# A nanobody against a cyanobacterial nucleotide pyrophosphohydrolase

The starting design is a 116-residue nanobody that sits against a mostly helical face of a nucleotide pyrophosphohydrolase from Cyanophyceae. The structures and binding effects described here, however plausible, are computed rather than measured.

Target sequence: MTAIGIKPSTFLPQGLRLERTHNLTLFKFTDELGERMQTLLDKKKDDQLTPDETLELEAIGELDDIFSYINAVMMAALPATTLEQTTNAQQT

Starting nanobody: QLQLVESGGGLVQAGGSLRLSCTASGSTRHMGWFRQGPGKEREFVAVISADGGTKYYVDSVKGRFTISRDNAKNTLYLQMNSLKSEDTAVYYCAATVGPPGSYDNWGKGTRVTVSS

In silico complex, binder last:
Amino acid sequence: MTAIGIKPSTFLPQGLRLERTHNLTLFKFTDELGERMQTLLDKKKDDQLTPDETLELEAIGELDDIFSYINAVMMAALPATTLEQTTNAQQT
Amino acid sequence: QLQLVESGGGLVQAGGSLRLSCTASGSTRHMGWFRQGPGKEREFVAVISADGGTKYYVDSVKGRFTISRDNAKNTLYLQMNSLKSEDTAVYYCAATVGPPGSYDNWGKGTRVTVSS
Repeated sequence: MTAIGIKPSTFLPQGLRLERTHNLTLFKFTDELGERMQTLLDKKKDDQLTPDETLELEAIGELDDIFSYINAVMMAALPATTLEQTTNAQQT
Repeated sequence: QLQLVESGGGLVQAGGSLRLSCTASGSTRHMGWFRQGPGKEREFVAVISADGGTKYYVDSVKGRFTISRDNAKNTLYLQMNSLKSEDTAVYYCAATVGPPGSYDNWGKGTRVTVSS
């Protein structure tokens, strides 16, 4: 979008990864988009974002917010004991 | 491992107010409140973005509950006003540590009981 910046949906074709765990499907970033977001967050902390990078981070951030909301709804459906077991298993 | 500790639960009369807190042992990104009432499935209540700029609420609490966070104290809050008996539940704090959020880190919960 040349008039109003970058739409979050721009990143879906190459940035969305579906992760299945305990019969849930969670919305994640691909490694490439996750690394790009982290790079932009680091630049923001150092006050080094360009104007285009600011728009890019805003768009990725909106996608992150949407995925986090969807994942919150999905995770609410799990029993509490399943969540505790998943956390413990991943640490061993 | 990230630890989350809720506090502020208790017994309150309908129409009253209560403020829940959740302190995290380290940096978080998205944080949220979830609740499970007696004999009911767990539901999300509210979530807040890492910078506090984006908030989502379940419809049943809109206008009554406010989620907020203080990143200097690693603390999440839920201000609950105009409480109703159906708000009775164990309230859980949960957090993500990386984008995008898998809510893999949970507290043990704090009980809220709303009496008529």

Numbering runs sequentially along each chain and follows no antibody scheme. The binder's Arg29, His30 and Thr54 meet an acidic patch formed by target Asp64 and Asp65. Binder Phe34, Phe44 and Tyr56 lie farther along the same target helix, while the binder's CDR3 loop, including Pro99 through Asp104, reaches both that helix and the strand carrying target Lys28 and Phe29.

Each mutant is made from the current lead and compared with it. At first, that lead is the starting design.

## The central helix and its acidic patch

The first mutant changes binder tyrosine 103, which rests against target Ala72, to proline. Its predicted interface is far worse than that of the current lead, and it cannot be placed reliably on the target. Proline removes the aromatic ring and constrains the backbone, and either change could be responsible.

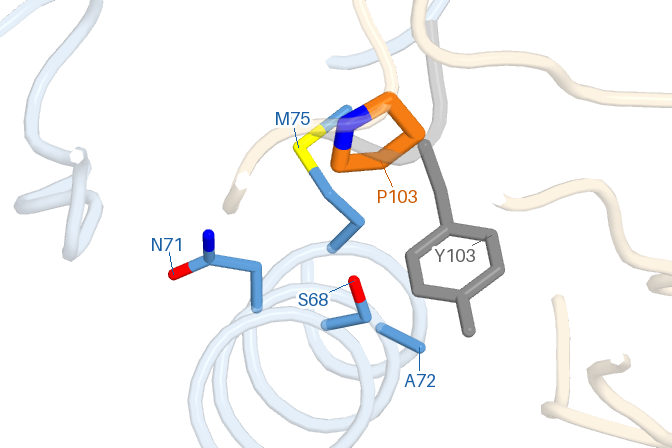
Tyrosine 103 to proline, with the old side chain in gray, the new one in orange, and target Ser68, Asn71, Ala72 and Met75 in blue. The close-ups each come from a single predicted structure, whose polar contacts are dashed; a bond that most other predictions lack is treated as absent in the text.

Binder histidine 30 touches target Asp64, Asp65 and Ser68 and hydrogen-bonds to Asp65. With this residue changed to alanine, the mutant loses to the current lead on predicted affinity. No dependable pose emerges, but a methyl group probably cannot replace the ring's packing and polar contact.

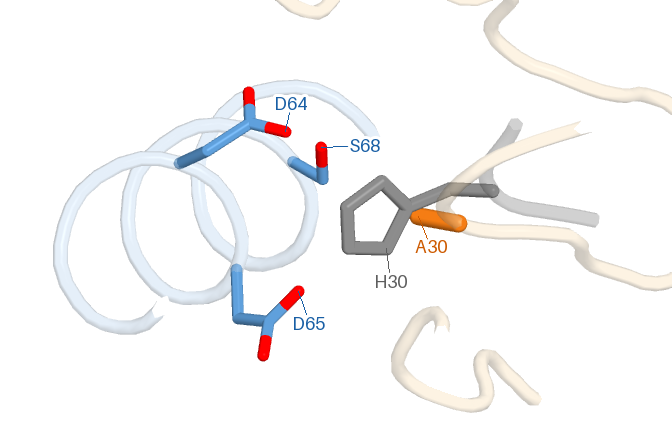
Histidine 30 to alanine, beside target Asp64, Asp65 and Ser68.

Binder proline 100 nestles against target Lys28, Phe29 and Phe67. Once glutamine takes its place, predicted affinity is about unchanged. Glutamine keeps the Lys28 contact and adds a backbone hydrogen bond to target Asp64, but leaves both phenylalanines. Elsewhere, binder Arg42 loses target Ala76 and binder Trp106 loses target Leu83. The gain and losses may cancel.

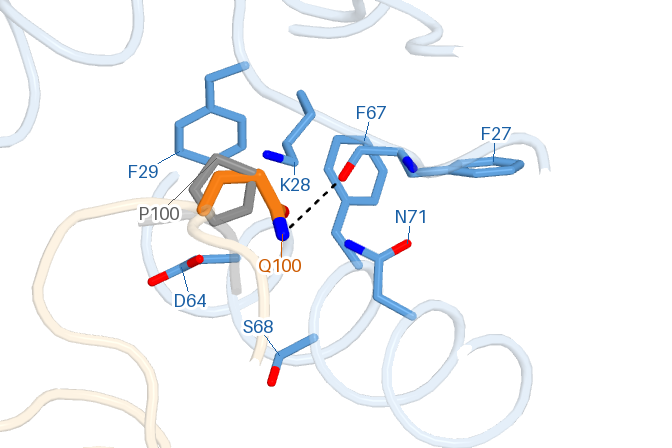
Proline 100 to glutamine, among target Lys28, Phe29, Asp64 and Phe67.

Binder arginine 29 forms a salt bridge with target Asp64. If you change it to histidine, predicted binding stays roughly put. Histidine hydrogen-bonds to the same aspartate, suggesting that a polar partner is enough here. Binder Tyr103 also gains target Asn71, while binder Arg42 and Ser102 let go of target Ala76 and Lys28, respectively.

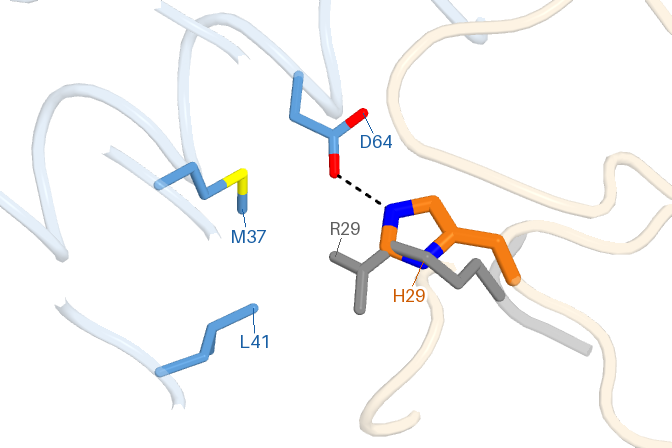
Arginine 29 to histidine, near target Met37, Leu41 and Asp64.

Changing binder proline 100 to histidine puts a different ring where proline meets target Lys28, Phe29 and Phe67. Benchmarked against the current lead, this mutant ranks about equally for predicted binding. Histidine only grazes target Phe27, Lys28, Asp64 and Asn71, and binder Arg42 loses target Ala76. The contacts do not explain why this is tolerated.

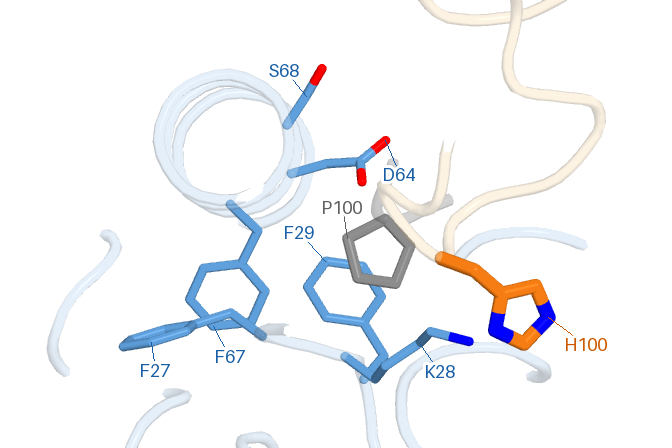
Proline 100 to histidine, with target Phe27, Lys28, Phe29, Asp64 and Phe67.

Binder tyrosine 56, which leans on target Tyr69, is changed to methionine. This mutant is expected to bind about as avidly as the current lead. Methionine covers the same target ring, so nonpolar contact may matter more here than aromaticity. Binder Arg42 and Ser102 again lose target Ala76 and Lys28, at no apparent cost.

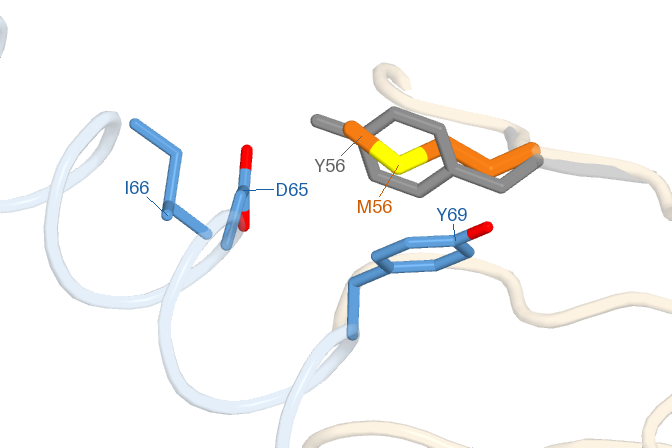
Tyrosine 56 to methionine, beside target Asp65, Ile66 and Tyr69.

Binder glycine 101, whose backbone hydrogen-bonds to target Asn71, is changed to arginine. The modelled interface is worse than the current lead's, and the pose is uncertain. The loop may need glycine's flexibility, or may lack room for a long side chain so near the helix.

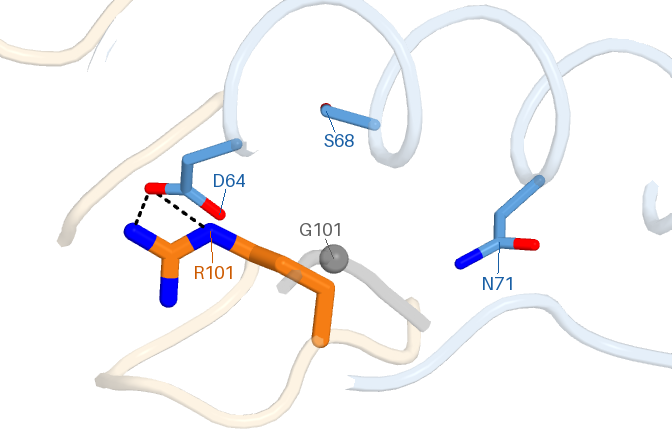
Glycine 101 to arginine, near target Asp64, Ser68 and Asn71.

The edit of binder serine 49 to arginine replaces a residue that only brushes target Asp65. Against the current lead, the mutant loses on computed affinity. With no trustworthy pose, the cause is unclear, though crowding could outweigh any attraction between the opposite charges.

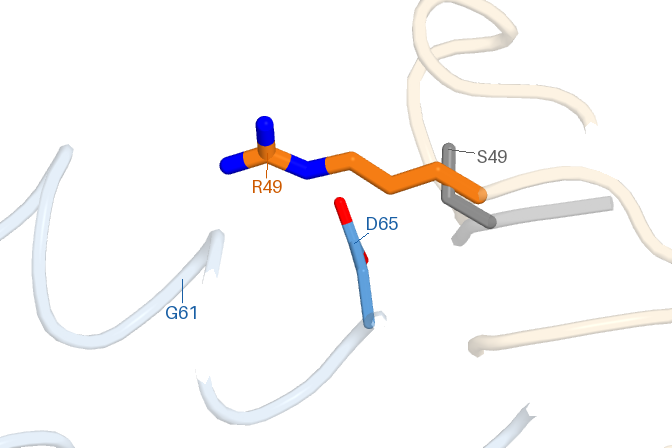
Serine 49 to arginine, with target Gly61 and Asp65.

The backbone of binder aspartate 104 hydrogen-bonds to target Thr87. Once this residue becomes leucine, affinity is predicted to be far lower, and the complex has no reliable arrangement. A backbone contact alone does not explain this sensitivity. Perhaps the aspartate side chain helps shape the loop.

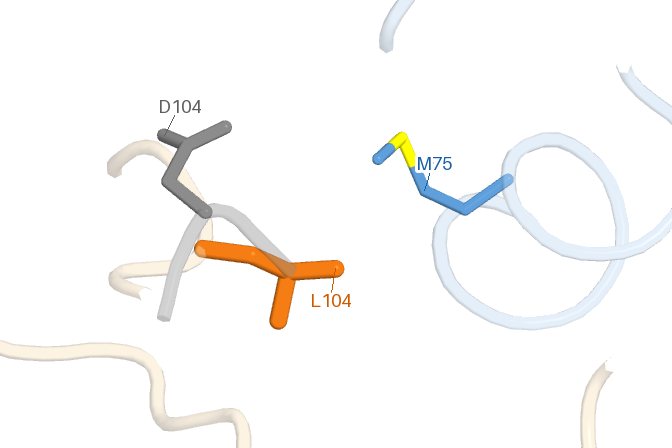
Aspartate 104 to leucine, near target Met75.

If you change binder tyrosine 103, the ring lying on target Ala72, to glutamine, predicted binding drops sharply. The new contacts cannot be assigned with confidence. Glutamine does not constrain the backbone as proline does, so the missing aromatic surface is the likelier cause in both mutants.

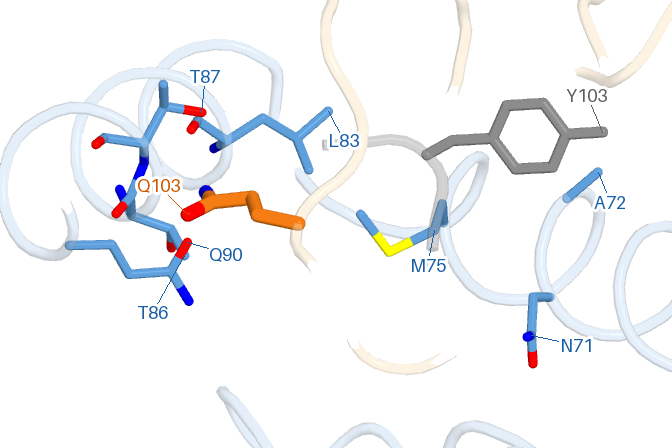
Tyrosine 103 to glutamine, laid onto the earlier design's pose, with target residues including Asn71, Ala72, Met75 and Leu83.

Changing binder histidine 30 to lysine replaces the ring that contacts target Asp64, Asp65 and Ser68. Benchmarked against the current lead, the mutant ranks far lower for predicted binding. It finds no convincing pose, suggesting that positive charge cannot substitute for histidine's shape and hydrogen-bond geometry. The starting design remains the lead.

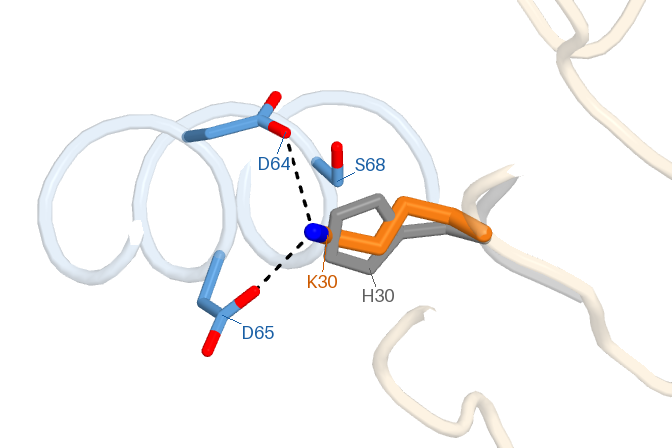
Histidine 30 to lysine, beside target Asp64, Asp65 and Ser68.

## Where the helix meets the strand

Binder proline 100, in contact with target Lys28, Phe29 and Phe67, is changed to alanine. This mutant is expected to bind more avidly than the current lead, and the edit is carried forward. Alanine touches Lys28 and Phe29 and makes a backbone hydrogen bond to target Asp64, while binder Gly101 loses its bond to target Asn71. Unlike proline, alanine has a backbone NH to donate. Glutamine also bonds to Asp64 but brings no gain, so the advantage may lie in making that bond while retaining Phe29.

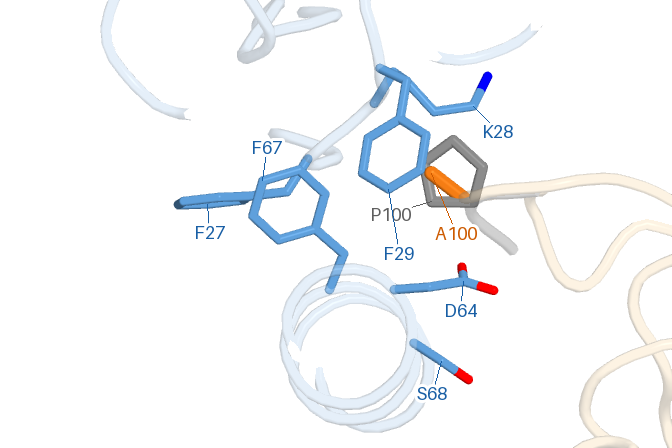
Proline 100 to alanine, among target Lys28, Phe29, Asp64 and Phe67.

In the new lead, binder tyrosine 103 hydrogen-bonds to target Ser68 and lies across Asn71, Ala72 and Met75. Changing it to tryptophan gives a better predicted interface, and this edit is kept too. Tryptophan retains those three packing partners, adds packing against Ser68 and hydrogen-bonds to its backbone. Binder His30 also gains a bond to that serine. The broader indole ring probably covers the helix more fully while still offering a hydrogen-bond donor.

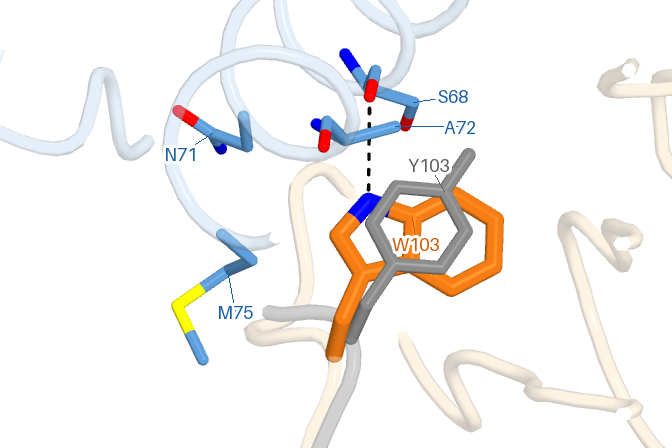
Tyrosine 103 to tryptophan, against target Ser68, Asn71, Ala72 and Met75.

Binder histidine 30 now touches target Asp64, Asp65 and Ser68 and hydrogen-bonds to the latter two. With tryptophan in its place, the mutant loses heavily to the current lead on predicted affinity. It keeps the Asp65 bond but gives up the Asp64 contact and the Ser68 bond. Binder Thr54 also leaves target Asp65, and binder Trp103 stops packing against target Ser68. The larger ring seems to disrupt a closely fitted polar network.

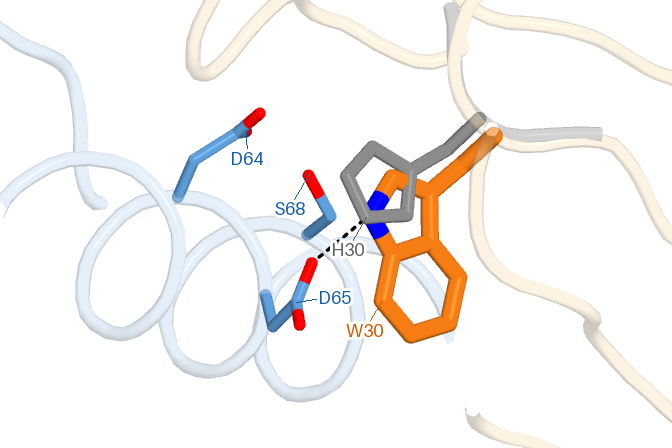
Histidine 30 to tryptophan, beside target Asp64, Asp65 and Ser68.

In the current lead, binder alanine 100 touches target Lys28, Phe29 and Phe67, with its backbone bonded to Asp64. Once it becomes valine, predicted affinity is essentially unchanged, so alanine stays. Valine adds packing with target Phe27 and Asp64 and a backbone bond to Lys28, while binder Trp103 loses its packing against target Ser68. The extra contacts bring no clear gain, perhaps because branching next to the backbone fits awkwardly.

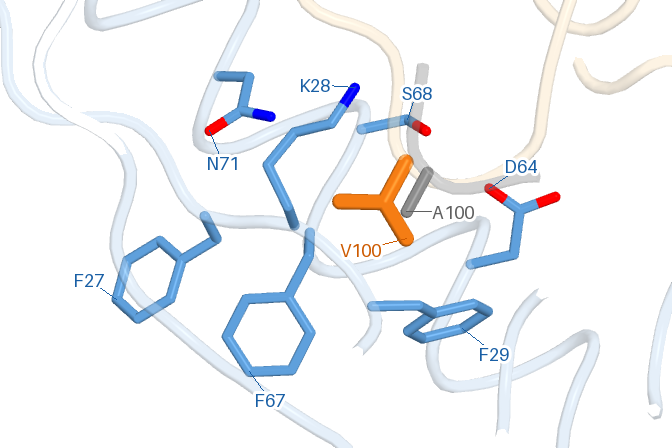
Alanine 100 to valine, among target Phe27, Lys28, Phe29, Asp64 and Phe67.

Binder serine 102 hydrogen-bonds to target Lys28. If you change it to tyrosine, predicted binding falls steeply. Tyrosine bonds to target Glu19 instead and lies against Glu19, Leu26 and Lys28. Other mutants lose the Lys28 bond without harm, so the contacts alone do not explain the drop. The bulky ring may strain the loop.

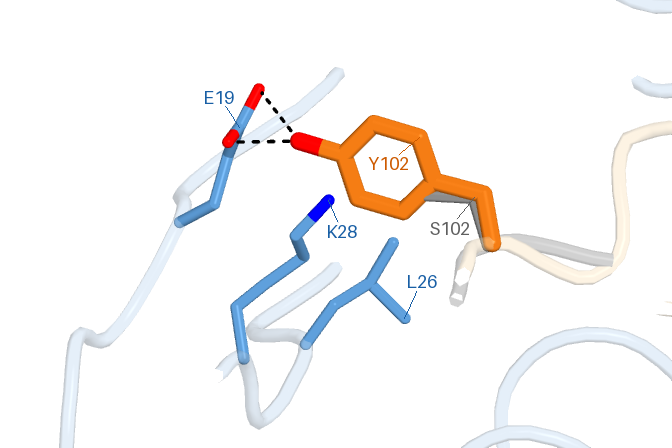
Serine 102 to tyrosine, with target Glu19, Leu26 and Lys28.

Changing binder alanine 100 to leucine extends the side chain that meets target Lys28, Phe29 and Phe67. Benchmarked against the current lead, this mutant ranks higher for predicted binding and takes its place. Leucine keeps those contacts, reaches target Phe27 and Ser68, and makes backbone bonds to Lys28 and Asp64. Binder Phe44, Val47 and Pro99 gain target Ala72, Tyr69 and Gly34, respectively, though binder Trp103 stops packing against Ser68. Leucine branches farther from the backbone than valine, which may let it fill the aromatic pocket while the nanobody settles closer.

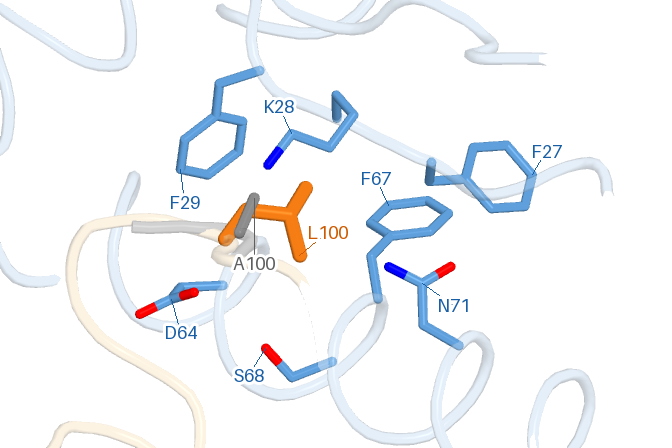
Alanine 100 to leucine, among target Phe27, Lys28, Phe29, Asp64, Phe67 and Ser68.

## The whole interface

The best design carries two changes, proline 100 to leucine and tyrosine 103 to tryptophan. It ranks far above the start for predicted binding, and its interface is modelled with confidence.

Final nanobody: QLQLVESGGGLVQAGGSLRLSCTASGSTRHMGWFRQGPGKEREFVAVISADGGTKYYVDSVKGRFTISRDNAKNTLYLQMNSLKSEDTAVYYCAATVGPLGSWDNWGKGTRVTVSS

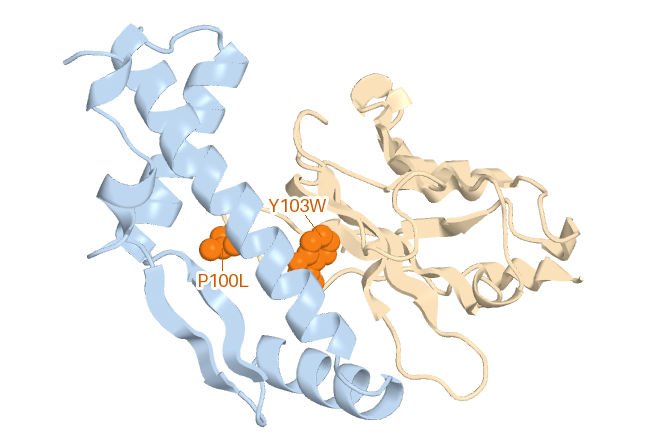
The final complex, with the target in pale blue, the binder in pale orange, and binder Leu100 and Trp103 as orange spheres.

The predictions favor a binder anchored at three positions. At 100, they favor leucine, which offers a nonpolar side chain to target Phe27, Phe29 and Phe67 and a backbone free to hydrogen-bond. At 103, they favor a large aromatic donor, with tryptophan the best tried, spanning the target helix from Ser68 to Met75. At 30, they favor histidine over alanine, lysine or tryptophan for bonding to target Asp65 and Ser68.

Binder positions 29 and 56 appear more forgiving, accepting histidine and methionine, which keep their target partners. The predictions argue against bulky replacements for binder Ser49, Gly101 and Ser102, against leucine in place of Asp104, and against adding positive charge merely because the target's acidic patch is near.